# Fitting a minibinder to the loops of a Dietzia oxidoreductase

This site on an oxidoreductase from Dietzia poses a mixed chemical problem. One loop offers small residues and exposed backbone, another presents an isoleucine and a leucine between acidic neighbors, and a nearby helix is rich in arginine and lysine. A binder has to cover nonpolar surface without stranding polar groups away from water.

The target sequence is: MALFGRRKSNSKYDGGRPISPEDLEHFRTWCATRAGIDGYVEPATVVNPVSLLLVDILGEYTRRPIGSWDAADRLGRELGFAVYAADETGYPRRMRERDEAMRLKQKRERRERMREEMRRLEQERNER

The starting minibinder, 89 residues long, is: MKKKKKKKKKIKDKLKKLAKLVREYGYGEHPSFQKWLRESFGNPDISKKKMKKLAKVFIRVFEVLRDEGNPKAEEALQELRDILEELDQ

In silico complex, binder last:
Amino acid sequence: MALFGRRKSNSKYDGGRPISPEDLEHFRTWCATRAGIDGYVEPATVVNPVSLLLVDILGEYTRRPIGSWDAADRLGRELGFAVYAADETGYPRRMRERDEAMRLKQKRERRERMREEMRRLEQERNER
Amino acid sequence: MKKKKKKKKKIKDKLKKLAKLVREYGYGEHPSFQKWLRESFGNPDISKKKMKKLAKVFIRVFEVLRDEGNPKAEEALQELRDILEELDQ
């Protein structure tokens, strides 16, 4: 009886396509200036390969194909992050919170740009 | 020499105080981040490279806090910029 989580060797975490050198460099560069990083391995589906999603302390994230669980685990040992199975653990709350904060910030900024444009148009009208 | 070790210790102490503020301002409940902080400060001979990374990470955190309206964030950001400048010398 093998317990799930001892080793992720089943086929849903082995997408068959090795990570590209460009995506490896992307992960290394992304991690170099960040902290509090956790990794989430996403299983292959019919249309998507195995991927790795990294989340930092601020809830910012990045995602690239990774090829396999073992590749993600090796990278995590190299770069200092733990790796979790996304379909078992879900994603950390800070990701949703960051997305919502950015959405609200963008909405406020659009409203302020609209108010500023209206003030500019009124000024132009009054100067005529 | 002795002057450089005293300067490095002073910068380390400033970074420790800033880490305390970061925890106080809402980042104290992030296990991976707290582990990273403990490991960073756990070596008494913290490297220049590690101090630079701490400063850069804290800049990103205090920029978020500034955007949220934290009144202490701008002072912390200036101190962090001074630390980075000093480490580049």

All structures and binding changes here are computational predictions, not experimental observations.

At the start, binder Tyr27 and His30 reach from a loop to target Ile57. Ser32, Phe33 and Trp36 on the binder's second helix cover target Ala35 and Gly36, while its third helix runs from target Cys31 past Leu58 to Lys105. Swaps always refer to the binder, and each variant is built on and compared with the current lead, the best design so far.

## The third helix and its neighbors

F33Y/K53R/R60Q/D67F alters widely spaced contacts. Binder Phe33 rests on target Ala35, Gly36 and Ile57, and binder Lys53 hydrogen-bonds to the backbone of target Cys31 and Arg34. Binder Arg60 forms salt bridges with target Asp56 and Glu60, as binder Asp67 does with target Lys105. With these swaps, the predicted hold on the target loosens greatly. No reliable bound structure emerges, so contacts cannot say which swap is responsible.

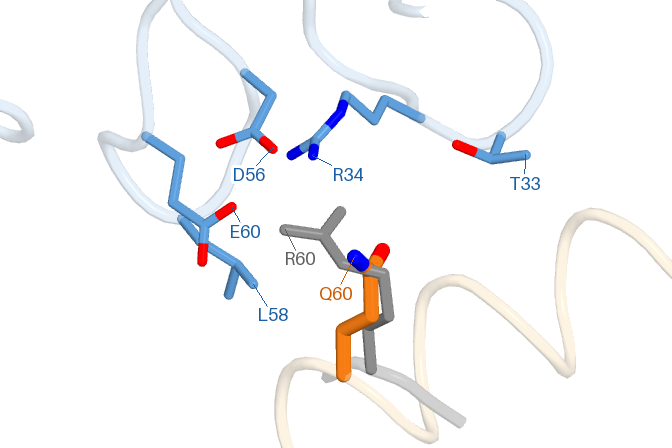
R60Q is shown near target Arg34, Asp56 and Glu60, with the old side chain gray, the new one orange and target residues blue. Here and below, any dashes link polar atoms that lie close in one sampled model; the description keeps to bonds found in a majority of the models.

K53Y/V57E replaces that same lysine along with binder Val57, which lies against target Arg34 and Ala35. In the model, the pair appears to impair binding severely. Again the binder cannot be placed with confidence. Losing backbone hydrogen bonds and burying a carboxylate are both plausible costs.

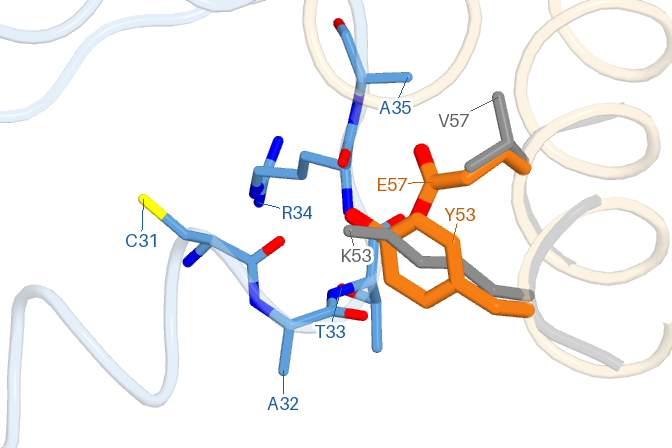
V57E and K53Y are shown near target Cys31, Arg34 and Ala35, with the variant laid onto the earlier design's pose.

In R38K/K56I/V61I/V64F, the outgoing Arg38 and Lys56 have no lasting target contact, while Val61 grazes target Leu58 and binder Val64 sits against it. If tested, this variant is expected to come out ahead of the starting design, and it becomes the current lead. Ile56 now meets target Thr33, Ile61 meets target Ile57, and Phe64 spans target Leu58 and Ala101. Binder Arg60 leaves target Asp56 and Leu58 to hydrogen-bond with target Thr33. Broader nonpolar coverage probably helps, though no single swap can take the credit.

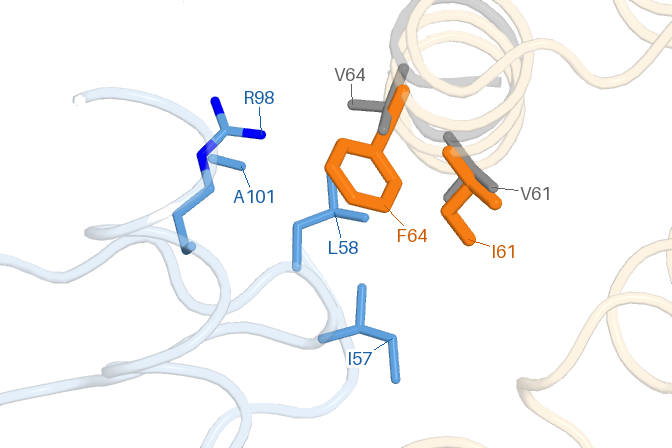
V64F and V61I are shown with target Ile57, Leu58, Arg98 and Ala101.

Y27F/R60Q removes the hydroxyl from Tyr27, which covers target Ile57 and Leu58, and the charge from Arg60, which bonds to target Thr33 and Glu60. The variant should, by prediction, bind about as well as the current lead, and it is not kept. Phe27 preserves the packing, and Gln60 still bonds to the backbone of target Thr33. Losing the salt bridge may be offset by relieving repulsion from target Arg34.

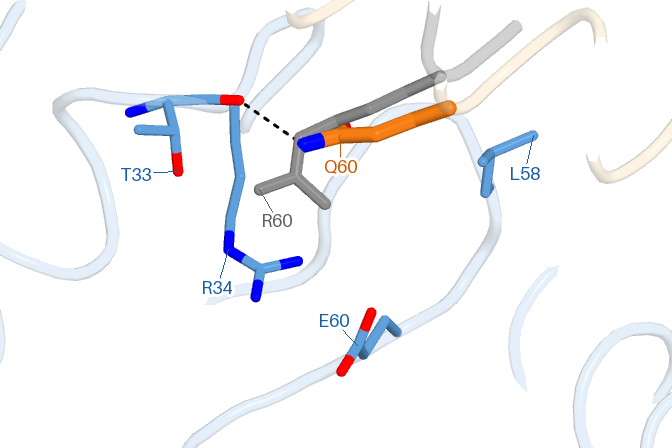
R60Q is shown with target Thr33, Arg34, Leu58 and Glu60.

## Around the binder's loop and second helix

H30Y/I61V/F64V/E68I restores the valines at the positions touching target Ile57, Leu58 and Ala101. It also replaces His30, which contacts target Gly36 and Ile57 and hydrogen-bonds to target Arg94, and Glu68, which skims target Ala101. With these swaps, predicted affinity falls. Tyr30 bonds to target Glu97 instead and Ile68 settles on target Ala101, but the valines reach only target Leu58, and binder Arg60 releases target Thr33. Undoing the earlier packing may outweigh the additions.

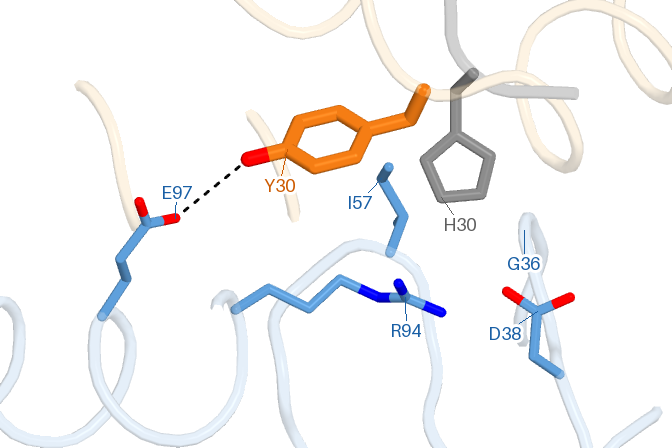
H30Y is shown with target Gly36, Ile57, Arg94 and Glu97.

S32N/F33W enlarges Ser32, which touches target Gly36 and hydrogen-bonds to target Asp38, and Phe33, which bridges both target loops. This double enlargement in the binder greatly weakens computed binding. Asn32 keeps the bond to target Asp38 and reaches the backbone of target Ile37, but neither new residue packs against target Gly36. Extra bulk may spoil a close fit that added hydrogen bonds cannot repair.

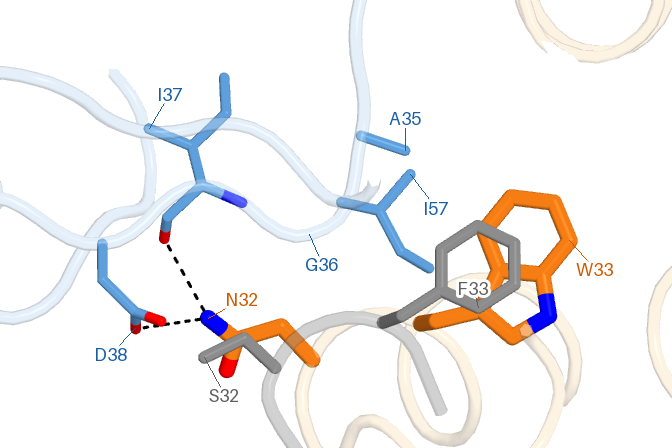
F33W and S32N are shown with target Ala35, Gly36, Ile37, Asp38 and Ile57.

H30V/E68M returns to the histidine bonded to target Arg94 and the glutamate beside target Ala101. With this pair, the modelled hold on the target tightens, and the variant becomes the current lead. Val30 lies against target Ile57 and Arg94, Met68 extends over target Ala101 and Lys105, and binder Ser32 gains a bond to the backbone of target Gly36. Arginine and lysine have long hydrocarbon stems, which may explain why nonpolar partners suit them here, although the two swaps cannot be judged separately.

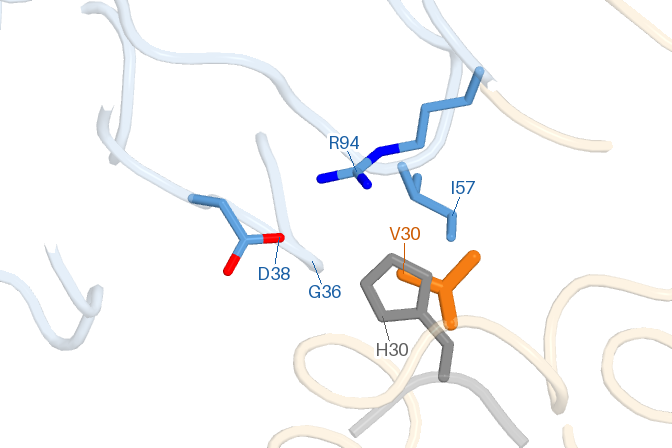
H30V is shown with target Gly36, Asp38, Ile57 and Arg94.

Y27F/L80A changes the tyrosine on target Ile57 and Leu58, plus a fourth-helix leucine that makes no stable contact with the target. The pair appears to have essentially no effect on predicted binding, so the current lead stays. Phe27 covers the same residues, again suggesting that the hydroxyl contributes little.

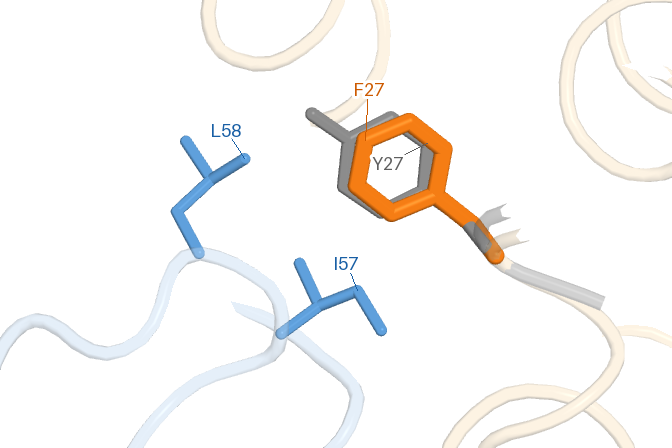
Y27F is shown with target Ile57 and Leu58.

## Across both target loops

V30E/F33T/I56S/M68Q puts polar groups where the binder touches target Ile57 and Arg94 through Val30, both loops through Phe33, target Thr33 through Ile56, and the target helix through Met68. If tested, it is predicted to finish far behind the current lead. Glu30 gains a salt bridge to target Arg94 but leaves target Ile57, binder Thr33 retains only target Ile57, and binder Ser56 and Gln68 disengage. The new charge pair apparently cannot pay for so much lost packing.

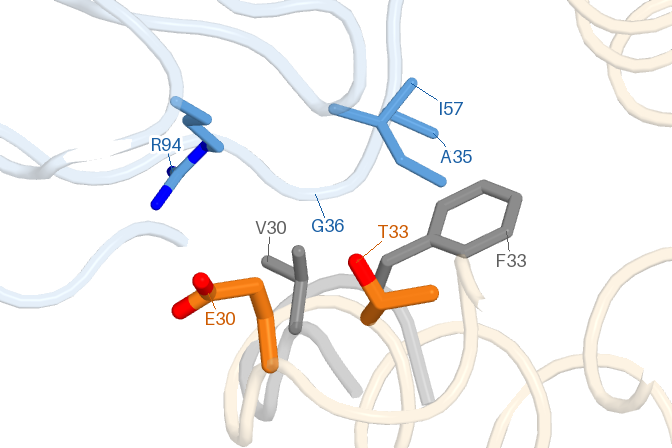
F33T and V30E are shown with target Ala35, Gly36, Ile57 and Arg94.

W36M/F64V removes the rings resting on target Ala35 and Leu58, respectively. This variant is expected to bind far less tightly than the current lead. Met36 still reaches target Ala35, but Val64 only brushes target Leu58 and Ala101. Binder Ser32 and Arg60 lose their hydrogen bonds to target Gly36 and Thr33, so one or both rings may help seat neighboring polar groups.

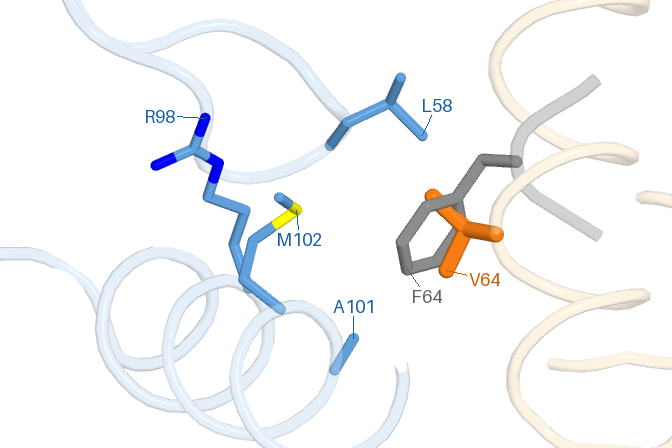
F64V is shown with target Leu58, Arg98, Ala101 and Met102.

F33N/I61M changes two residues that converge on target Ile57, with binder Phe33 also covering target Ala35 and Gly36. With these swaps, computed affinity drops steeply. There is no dependable pose to inspect, but a small polar amide is probably a poor substitute for a broad nonpolar ring.

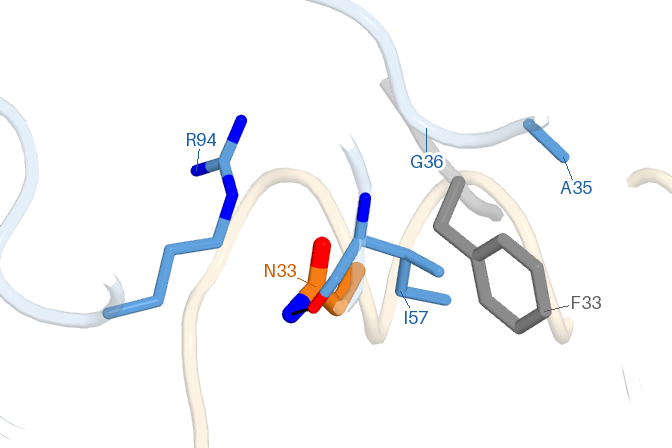
F33N is shown with target Ala35, Gly36, Ile57 and Arg94.

K53F/I56N/R60D/M68Q replaces the third-helix residues engaging target Cys31, Thr33 and Arg34, along with the methionine on target Ala101 and Lys105. This remodelling of the binder sharply weakens predicted binding. The binder shifts: Phe53 touches target Thr33 and Arg34 without the old backbone bonds, Asp60 meets only target Leu58, and binder Asn56 and Gln68 make little or no contact. Lost hydrogen bonds are a likely cost, as is an acid placed near target Asp56 and Glu60.

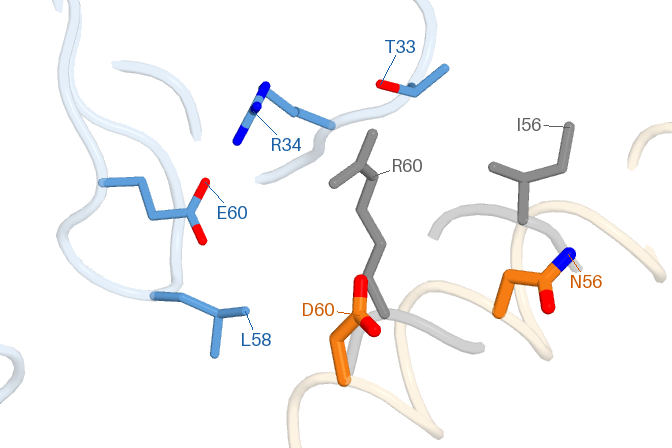
R60D and I56N are shown with target Thr33, Arg34, Leu58 and Glu60.

## From target Ala35 to the target helix

W36E/F64I again exchanges the rings on target Ala35 and Leu58. With this pair, the predicted hold becomes much looser. Both replacements keep those partners, and Glu36 bonds to the backbone of target Gly36. However, binder Ser32 loses target Gly36, and binder Lys53 loses its bond to target Cys31. The damage may lie in how the surrounding residues fit the loop.

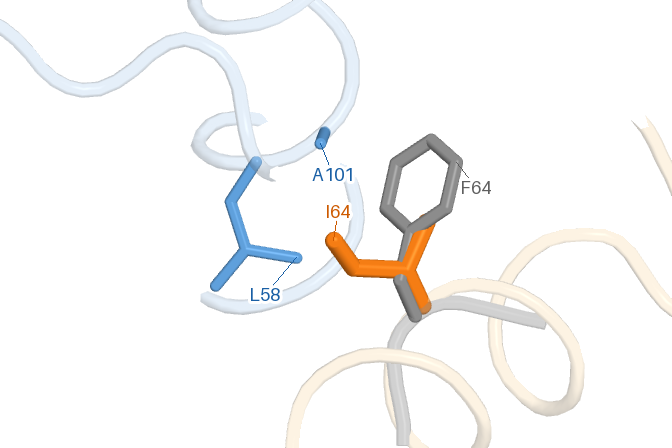
F64I is shown with target Leu58 and Ala101, with the old binder laid onto the new pose.

F33I/R60M replaces the ring between the target loops and the arginine bonded to target Thr33. In the calculation, it appears to impair binding heavily. No trustworthy pose is available to explain why. Isoleucine is nonpolar but lacks the ring's flat shape, and methionine cannot donate arginine's hydrogen bonds, so either could contribute.

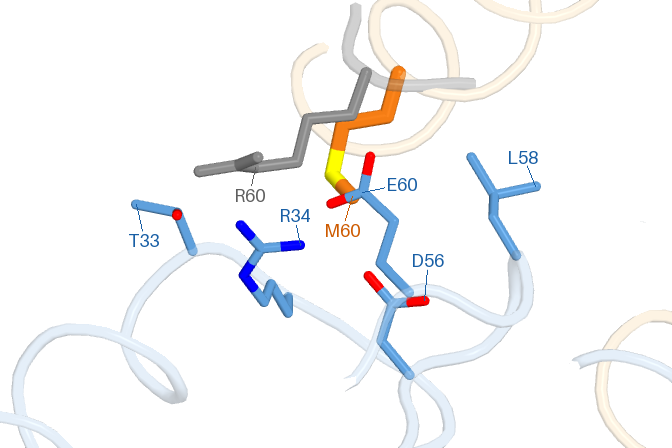
R60M is shown with target Thr33, Arg34, Asp56 and Glu60.

F64G/D67K deletes the side chain on target Leu58 and reverses the charge beside target Lys105. If tested, it is expected to come out roughly level with the current lead, and it is not carried forward. Gly64 hardly reaches target Leu58, but binder Leu65 now packs there. Lys67 contacts target Met102 and makes a backbone hydrogen bond with target Lys105, while binder Met68 moves toward target Arg98. These contacts may compensate both for the missing ring and for binder Lys53 losing its bonds to the target backbone.

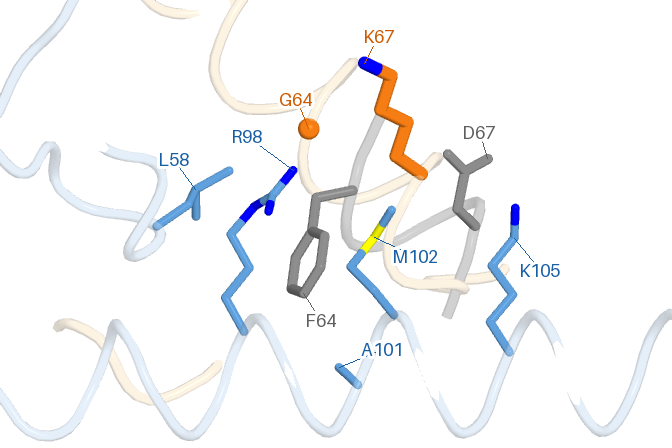
F64G and D67K are shown with target Leu58, Arg98, Met102 and Lys105.

S32Q/W36V lengthens the serine bonded to target Gly36 and Asp38 and shrinks the tryptophan on target Ala35. The variant should bind much less tightly than the current lead, according to the model. Gln32 keeps the bond to target Asp38 but not the backbone bond, Val36 makes only glancing contact, and binder Phe33 comes off target Ala35 and Gly36. The second helix seems to sit less closely against this loop.

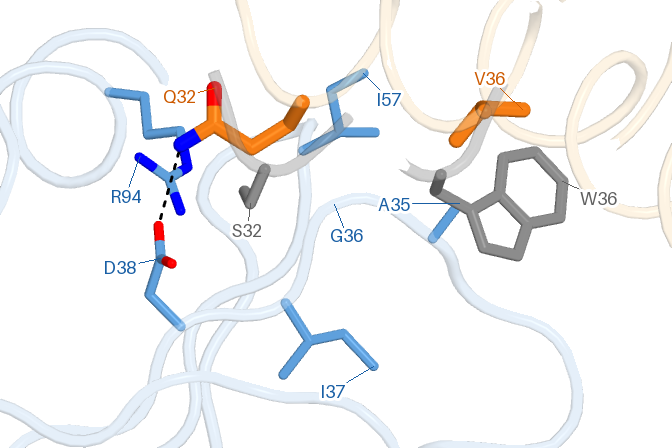
S32Q and W36V are shown with target Ala35, Gly36, Asp38 and Ile57.

## The interface as a whole

The best design carries H30V/R38K/K56I/V61I/V64F/E68M and is predicted, with a confidently modelled interface, to bind far better than the start.

Its sequence is: MKKKKKKKKKIKDKLKKLAKLVREYGYGEVPSFQKWLKESFGNPDISKKKMKKLAIVFIRIFEFLRDMGNPKAEEALQELRDILEELDQ

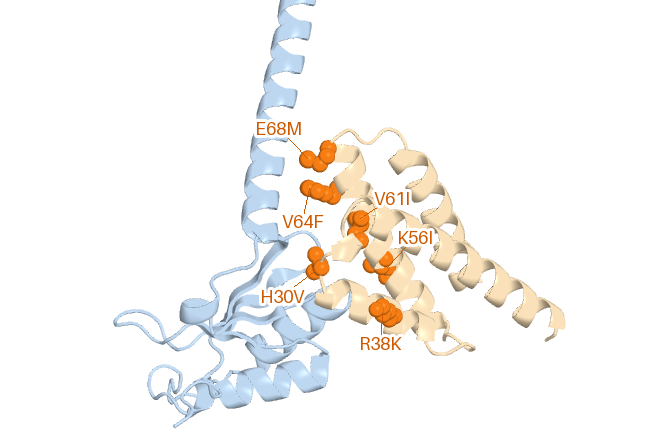
The final complex is shown with the target pale blue, the binder pale orange and side chains that differ from the start as orange spheres.

The predictions favor a close fit over target Ala35 and Gly36, supplied by the binder's small, hydrogen-bonding Ser32 and its aromatic Phe33 and Trp36. Every variant altering any of these fares far worse, although none changes one alone. Along target Cys31 to Arg34, they favor hydrogen-bond donors at binder positions 53 and 60, with glutamine apparently tolerated at 60, and nonpolar side chains at 56 and 57.

Around target Ile57, Leu58 and the adjoining helix, the favored binder surface is nonpolar: tyrosine or phenylalanine at 27, valine at 30, isoleucine at 61 and methionine at 68. Phenylalanine suits position 64, but seems dispensable when neighbors take over its packing. The predictions argue against crowding the second helix, putting acids on the third helix where it faces the loops, and trading broad packing for an isolated hydrogen bond or salt bridge.